Interviewer: A lone methionine sits among the helical residues of this site, on a TIGR01244 family protein from Alphaproteobacteria. The binder is a nanobody, numbered sequentially along its chain.

The target reads: MADIRQVSERFWVAPQIQLQDFPQLATQGFQHIINNRPDGESPDQPTSAASAAAAQAAGMTYLHAPFVGHPTADAVRAVLNASGKTLAYCRSGTRSVTAWAMSEASQGEEAQFIVEAASDAGYNLASMSNLLKQLGAK

The starting binder reads: EVQLVESGGGLVQPGGSLRLSCTASGMDFLFLRMGWYRQAPGNQRELAATIFAAGRTDYADSVKGRFTISRDKNTVYLQMNSLKPEDTAVYYCHLFVLSGSGGLYEYWGQGTQVTVSS

Modelled complex:
Amino acid sequence: MADIRQVSERFWVAPQIQLQDFPQLATQGFQHIINNRPDGESPDQPTSAASAAAAQAAGMTYLHAPFVGHPTADAVRAVLNASGKTLAYCRSGTRSVTAWAMSEASQGEEAQFIVEAASDAGYNLASMSNLLKQLGAK
Amino acid sequence: EVQLVESGGGLVQPGGSLRLSCTASGMDFLFLRMGWYRQAPGNQRELAATIFAAGRTDYADSVKGRFTISRDKNTVYLQMNSLKPEDTAVYYCHLFVLSGSGGLYEYWGQGTQVTVSS
């Protein structure tokens, strides 16, 4: 089963999701899947096209918003636009939690709460605290 | 390339009102923060008002209650009421954005003069 980690009431992040795990995510009530991983990062990585088919066959929406380095506008916008129980993933979850953190900051959440929620999920975003405040976090 | 078009400055008597606007265009980006800074002669540029993507606003104490910042898509507005001579300055539009290809950038307008004088 995928290693999913909650960062807010309705938003979760994970490392790479395998094709066979999408049906179980749907039974857990996930409505939206965001894939932040570019195709071809690993030889055994499912393609975005195959993952889209698996997620959609299980009744979930799927959005490919890949990036390396800094999140793109599309990746942050994907988080902002998600309504309902959402899972975002990449190779380790770090890119996905980073896009989530920037979305929360842009909405004025406290930087300390963002960093602590990420830490509770296993991701260290402490070095982003000043950037999060510049983006709008308290 | 981002282009900023500022308008709305001018000469007004004390107690009057002006509305500044700044429209951003030219690339795919996500607005994170938009705002207005001002610079009076001989002074450093200072923040007047800021609006964040989700609508939170911050104001300098000197303008709080008199100025209102708002945003409609790619345009930011500053409604300036009850203007005082000390509000006389060049007002600069400021954008802080996340680009479509990734990366954080800030852009400044050319500035628009506001003069409050009897």

Where do they meet?

Designer: The binder's Leu98 rests against that methionine, the target's Met102. CDR1 lies along the target's helix from Ala73 to Leu80, CDR2 reaches its Ser106, Gln107 and Gly136, and CDR3 spans its Pro71 to Val76 stretch and the helix bearing Leu135. All structures and outcomes here are model predictions, untested by experiment.

Interviewer: Each round mutates the parent sequence, the best binder so far. Ala53 in CDR2 just grazes the target's Ser106. If I drop Ala53→Ile from the panel, do I miss a better binder?

Designer: Yes, it is predicted to bind better, and it becomes the parent sequence. Ile53 packs against the target's Leu80 and Ser106, probably filling space that alanine's methyl group cannot reach.

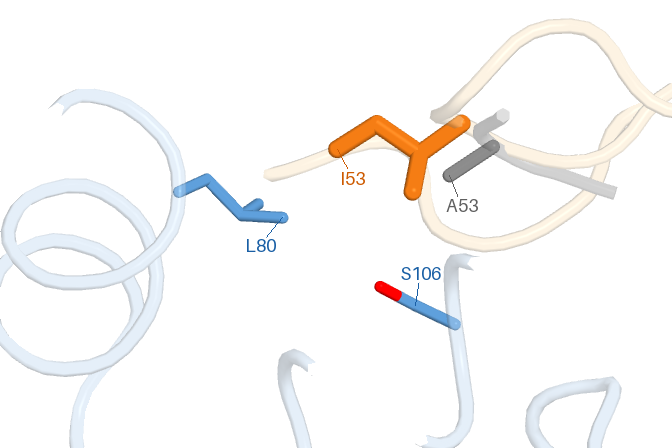
Ala53→Ile beside the target's Leu80 and Ser106, with the old side chain gray, the new one orange and target residues blue. Each close-up shows one of several predicted models, with close polar atoms joined by dashes; only those that persist from model to model count as bonds in the text.

Interviewer: Arg33 in CDR1 hydrogen-bonds to the target's Gln134 backbone, and Ile53 has that packing. True or false: Arg33→Ser/Ile53→Val changes binding very little.

Designer: False; predicted binding deteriorates. No reliable pose emerges. Both side chains get shorter and may fall short of their partners, but I can't separate their effects.

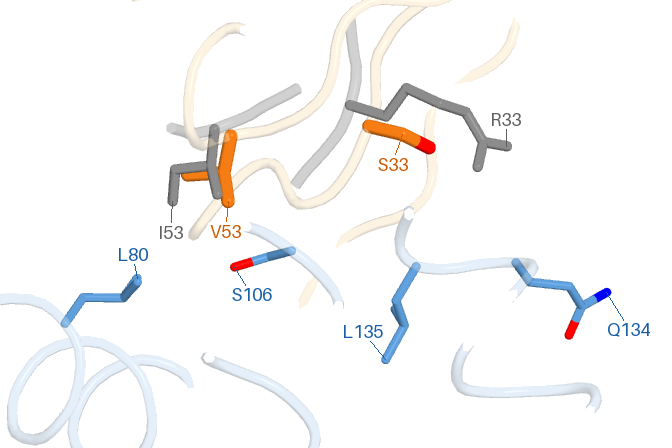
Arg33→Ser/Ile53→Val with the target's Leu80, Ser106, Gln134 and Leu135.

Interviewer: Arg56 in CDR2 hydrogen-bonds to the target's Gly136 backbone, and Ser99 in CDR3 pairs backbone to backbone with its Ala73. Does Arg56→His/Ser99→Tyr improve affinity?

Designer: No, predicted affinity drops sharply, and the binder's placement becomes uncertain. Histidine lacks arginine's reach and tyrosine might crowd the loop; either could be responsible.

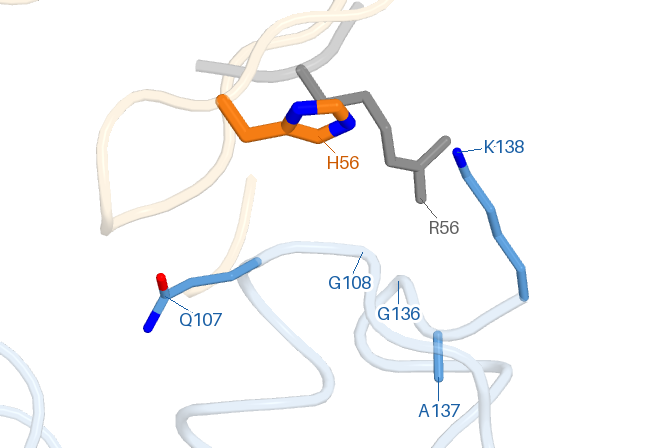
Arg56→His near the target's Gln107, Gly136 and Lys138.

Interviewer: Would Ser99→Gln, alone at that backbone pairing, be preferred over the parent sequence?

Designer: No, the parent sequence is expected to bind better. The variant has no dependable pose. A backbone bond needs no particular side chain, so perhaps larger residues disturb the loop's shape.

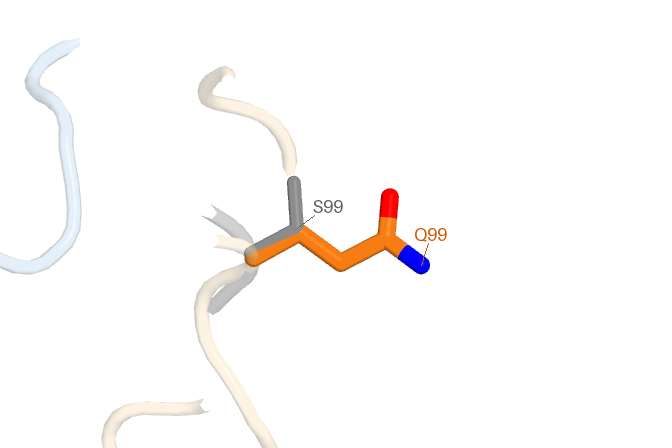
Ser99→Gln, with no target residue close enough to draw.

Interviewer: Can Arg33→Asp, at the residue bonded to the target's Gln134 backbone, be regarded as beneficial?

Designer: No, it is predicted to be highly detrimental, with no trustworthy pose. Aspartate is short, oppositely charged and unable to donate a hydrogen bond to a backbone carbonyl, which plausibly explains the loss.

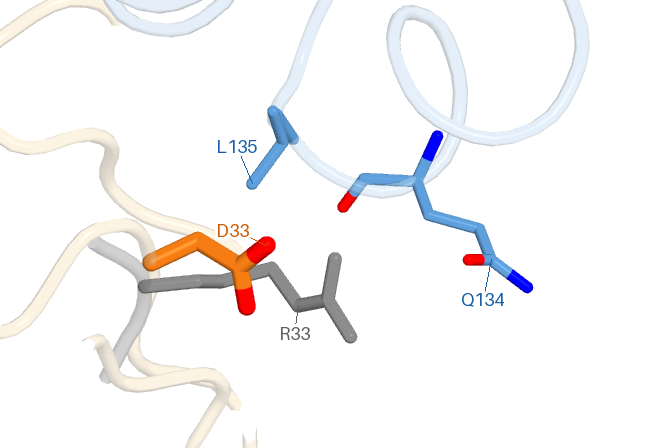
Arg33→Asp near the target's Gln134 and Leu135.

Interviewer: Phe52 in CDR2 packs against the target's Leu135 and Gly136, while Gly100 in CDR3 brushes its Thr72 and Ala73. Should Phe52→Asn/Gly100→Gln bind worse?

Designer: No, it should bind far better, and both mutations enter the parent sequence. Asn52 hydrogen-bonds to the target's Gln107 backbone. Gln100 packs against the target's Asp74 and hydrogen-bonds to its side chain and backbone.

Neighbours shift too. The binder's Ile53 gains packing on Gln107, its Arg56 switches from the Gly136 backbone to that of Gln107, and its Leu104 moves from Leu131 to Leu135, which its Leu32 leaves. The amides seem to suit these polar edges, though neither can take sole credit.

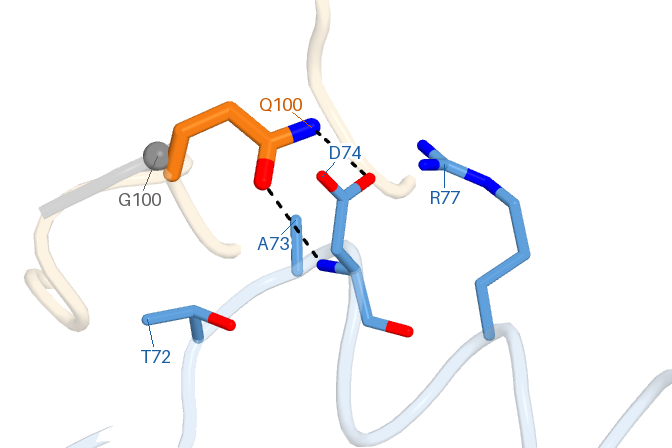
Gly100→Gln with the target's Thr72, Ala73, Asp74 and Arg77.

Interviewer: Val97 in CDR3 has no steady contact with the target. Would dropping Val97→Ile mean missing a better binder?

Designer: No, drop it; predicted binding declines. Ile97 makes no lasting contact either, so the interface doesn't explain the result.

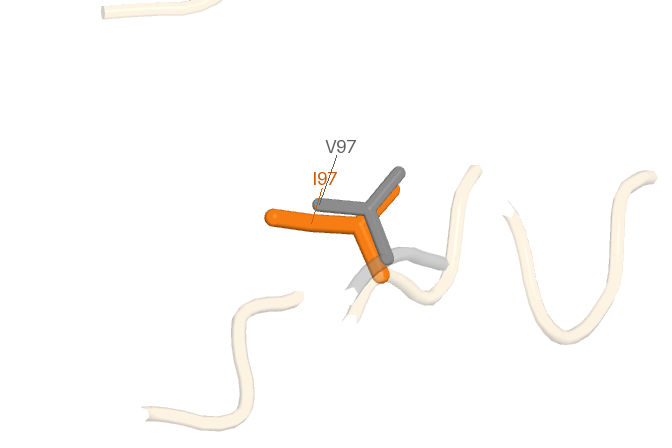
Val97→Ile, with no target residue within drawing range.

Interviewer: Leu104 in CDR3 lies against the target's Leu135. True or false: Leu104→Val makes little difference.

Designer: False; modelled binding weakens. Val104 only skims the target's Gln134 and Leu135. One carbon shorter, it probably cannot maintain the hydrophobic contact.

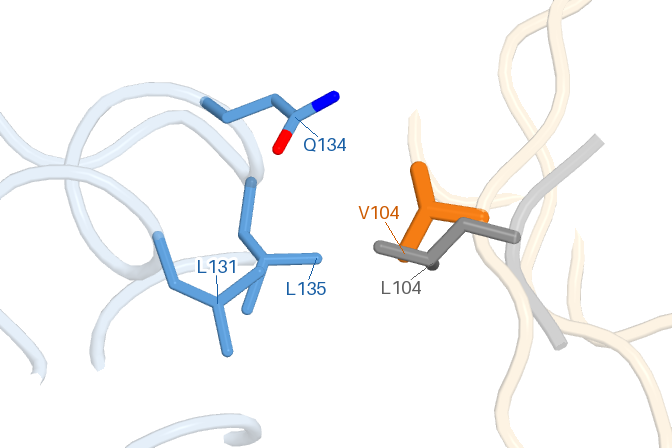
Leu104→Val beside the target's Leu131, Gln134 and Leu135.

Interviewer: The binder's Glu106, in CDR3, has no persistent target contact. Does Glu106→Asp improve affinity?

Designer: Yes, predicted affinity improves, and this becomes the parent sequence. Asp106 also stays clear of the target, although the binder's Asn52 now packs against the target's Gln107. Any benefit is presumably indirect; the contacts don't show how it arises.

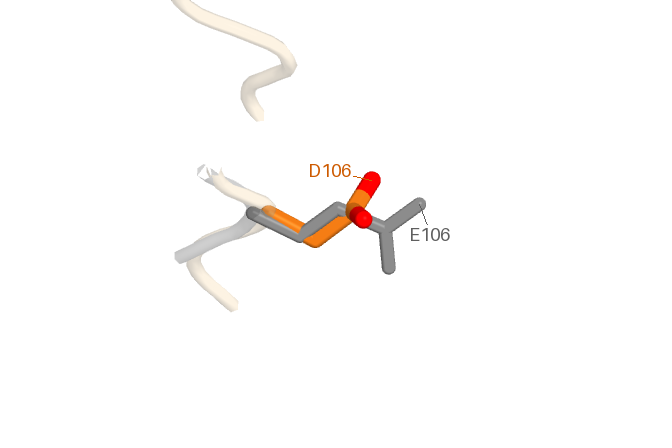
Glu106→Asp, with no target residue near enough to show.

Interviewer: Arg33 now only grazes the target's Gln134 to Gly136, and Phe96 in CDR3 packs against its Gln134 and Leu135. Would Arg33→Ser/Phe96→Tyr be preferred?

Designer: No, the parent sequence is predicted to bind far better. Ser33 holds no steady contact, and Tyr96 trades the packing for a hydrogen bond to the target's Gln134 backbone. The binder's Arg56 gains a bond to the target's Gly108 backbone, while its Asn52 loses packing on Gln107. The new bonds apparently don't compensate, but I can't blame either mutation alone.

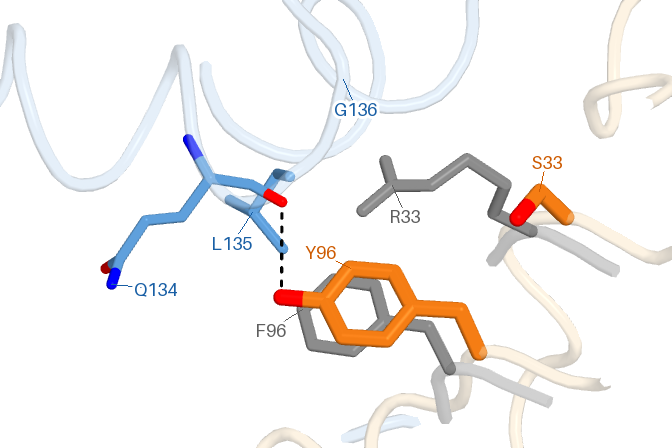
Arg33→Ser/Phe96→Tyr beside the target's Gln134, Leu135 and Gly136.

Interviewer: Asn52 hydrogen-bonds to the backbone of the target's Ser106 and Gln107, and packs against the latter. Is Asn52→Ser beneficial?

Designer: No, the computed effect is severely detrimental. Ser52 loses steady contact, the binder's Ile53 comes off the target's Leu80 and Gln107, and its Arg56 loses the Gln107 backbone bond. That suggests the longer amide anchors much of CDR2.

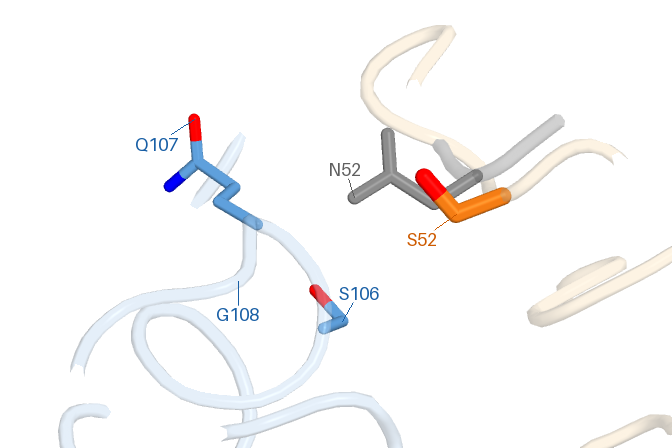
Asn52→Ser near the target's Ser106, Gln107 and Gly108.

Interviewer: Gln100 packs against the target's Ala73 and Asp74 and hydrogen-bonds to the latter. Should Gln100→Arg bind worse?

Designer: Yes, it should bind far worse. Arg100 forms a salt bridge with the target's Asp74, but glutamine's packing and backbone bond disappear. The binder's Asn52 and Ile53 also lose contacts with the target's Gln107. Close fit seems to matter more here than complementary charge.

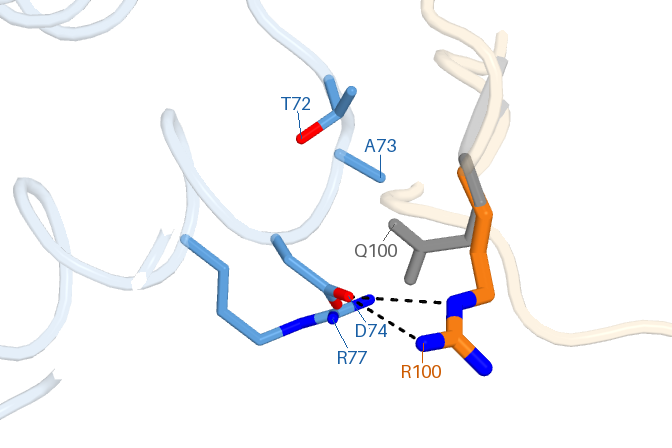
Gln100→Arg with the target's Ala73, Asp74 and Arg77.

Interviewer: Phe96 still covers the target's Gln134 and Leu135. Would leaving out Phe96→Thr cost me a better binder?

Designer: No, predicted binding declines. Thr96 makes no steady contact. The binder's Leu104 picks up the target's Gln134, but its Leu98 loses Thr72. Threonine is probably too small to replace the ring's nonpolar surface.

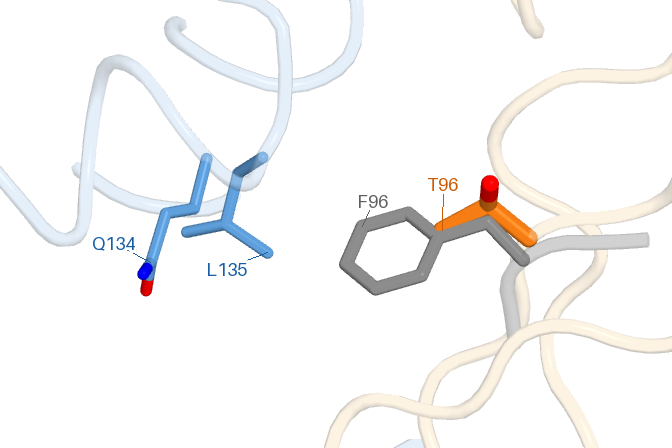
Phe96→Thr near the target's Gln134 and Leu135.

Interviewer: Phe29 in CDR1 hydrogen-bonds through its backbone to the target's Arg77, and Ile53 packs against its Leu80, Ser106 and Gln107. True or false: Phe29→Glu/Ile53→Gln hardly alters binding.

Designer: False; predicted binding deteriorates badly. Glu29 keeps the backbone bond, but Gln53 retains only Leu80. The binder's Asn52 lets go of the target's Gln107, and its Phe96 leaves Leu135, despite fresh contacts from its Leu32, Arg56 and Leu104. A polar residue may suit position 53 poorly, though losing the ring at 29 could also matter.

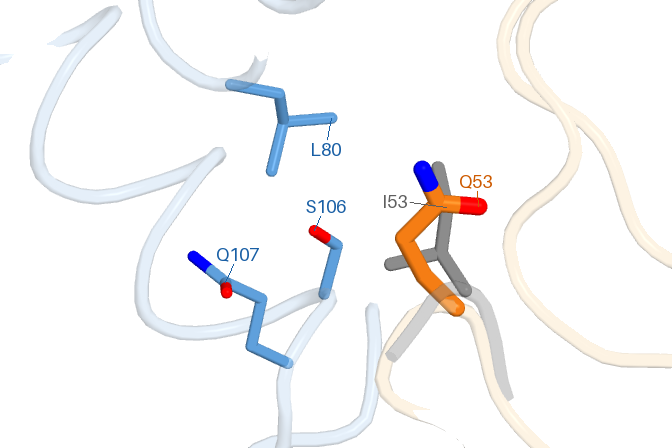
Ile53→Gln beside the target's Leu80, Ser106 and Gln107.

Interviewer: Leu30 in CDR1 nestles against the target's Ala73, Val76, Arg77 and Leu80. Does Leu30→Ile improve affinity?

Designer: No, predicted affinity falls steeply, and no convincing pose remains. Isoleucine is similarly hydrophobic but branches nearer the backbone, so I suspect this helix face requires leucine's shape.

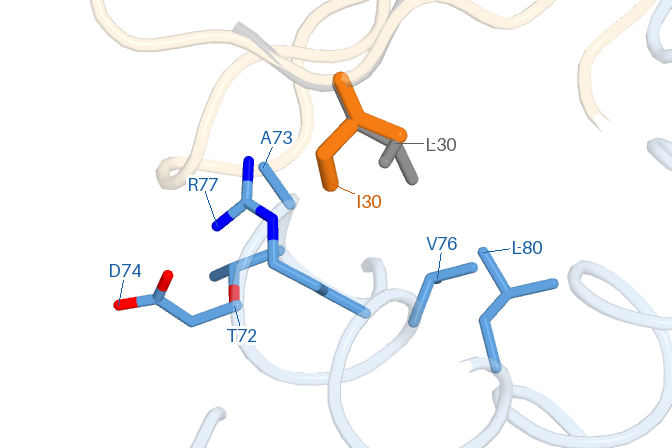
Leu30→Ile laid onto the earlier design's pose, with the target's Ala73, Val76, Arg77 and Leu80.

Interviewer: Ala54 in CDR2 touches the target's Gln107, and Leu98 in CDR3 packs against its Thr72, Ala73, Val76 and Met102. Would Ala54→Lys/Leu98→Lys be preferred?

Designer: No, the parent sequence is expected to bind much better. The variant cannot be placed with confidence. Both positions acquire long, charged side chains where nonpolar ones were packed, and either might disrupt the fit.

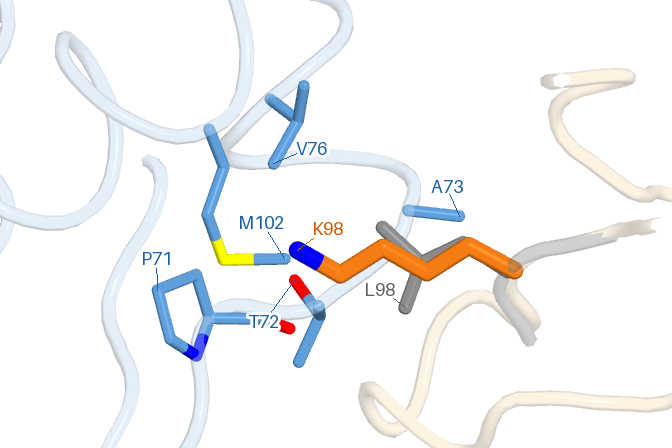
Leu98→Lys laid onto the earlier design's pose, with the target's Thr72, Ala73, Val76 and Met102.

Interviewer: The binder's Gly102, in CDR3, lightly touches the target's His70, Pro71 and Thr72. Is Gly102→Pro beneficial?

Designer: No, it is predicted to be about neutral, so the parent sequence stays. Pro102 packs against the target's His70 and Thr72. The binder's Gln100 gains packing on Thr72 and a bond to the Ala73 backbone, while its Asn52 loses packing on Gln107. Gains and losses may cancel.

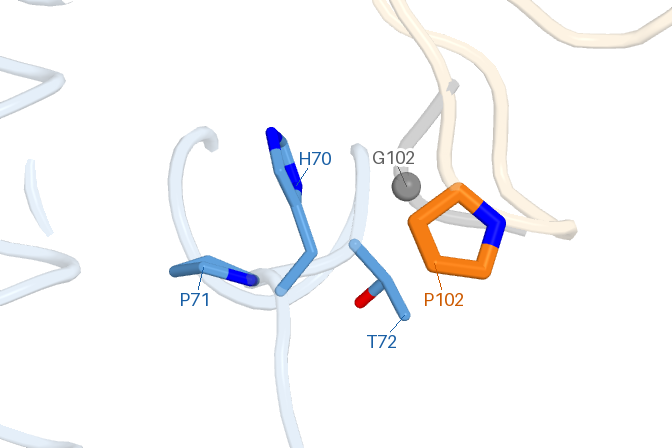
Gly102→Pro beside the target's His70, Pro71 and Thr72.

Interviewer: Should Leu98→Lys by itself, at the residue resting on the target's Val76 and Met102, bind worse?

Designer: Yes, it should bind far worse, again without a credible pose. This mutation is enough without Ala54→Lys, probably because burying a charge against a largely nonpolar patch is costly.

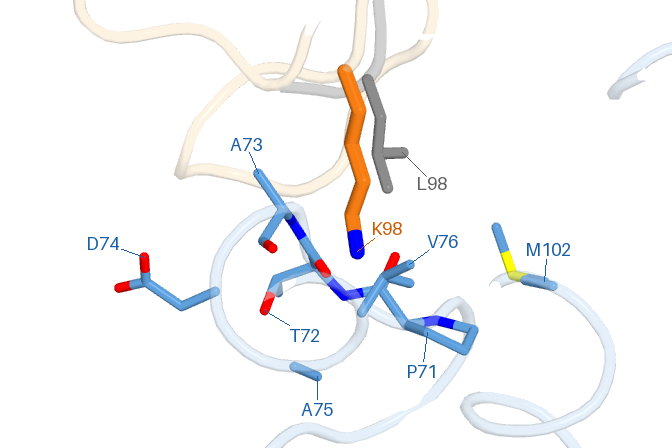
Leu98→Lys alone, laid onto the earlier design's pose, with the target's Ala73, Val76 and Met102.

Interviewer: Which design comes out best overall?

Designer: The one carrying Phe52→Asn/Ala53→Ile/Gly100→Gln/Glu106→Asp. It is predicted to bind far better than the starting nanobody, with a confidently modelled interface.

Its sequence is: EVQLVESGGGLVQPGGSLRLSCTASGMDFLFLRMGWYRQAPGNQRELAATINIAGRTDYADSVKGRFTISRDKNTVYLQMNSLKPEDTAVYYCHLFVLSQSGGLYDYWGQGTQVTVSS

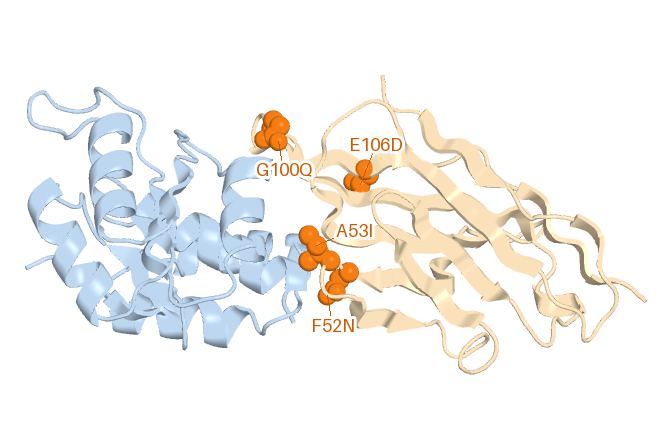
The whole final complex, with the target pale blue, the binder pale orange and side chains that differ from the start as orange spheres.

Interviewer: What does this target want from a binder?

Designer: The predictions favor well-fitted nonpolar side chains flanked by amides. The binder's Leu30 and Leu98 cover the target's surface around Ala73 and Val76, its Ile53 reaches Leu80 and Ser106, and its Phe96 and Leu104 cover Leu135. At the edges, the binder's Asn52 bonds to the target's Ser106 and Gln107 backbone, and its Gln100 holds Asp74. The predictions also favor keeping the binder's Arg33, Val97 and Ser99 and using aspartate at its position 106, for less clear reasons.

They argue against shortening the side chains at binder positions 52, 96 and 104, changing the branching at 30, or introducing lysine at 98, arginine at 100 or aspartate at 33. A new salt bridge or hydrogen bond is not expected to help if it costs the surrounding fit.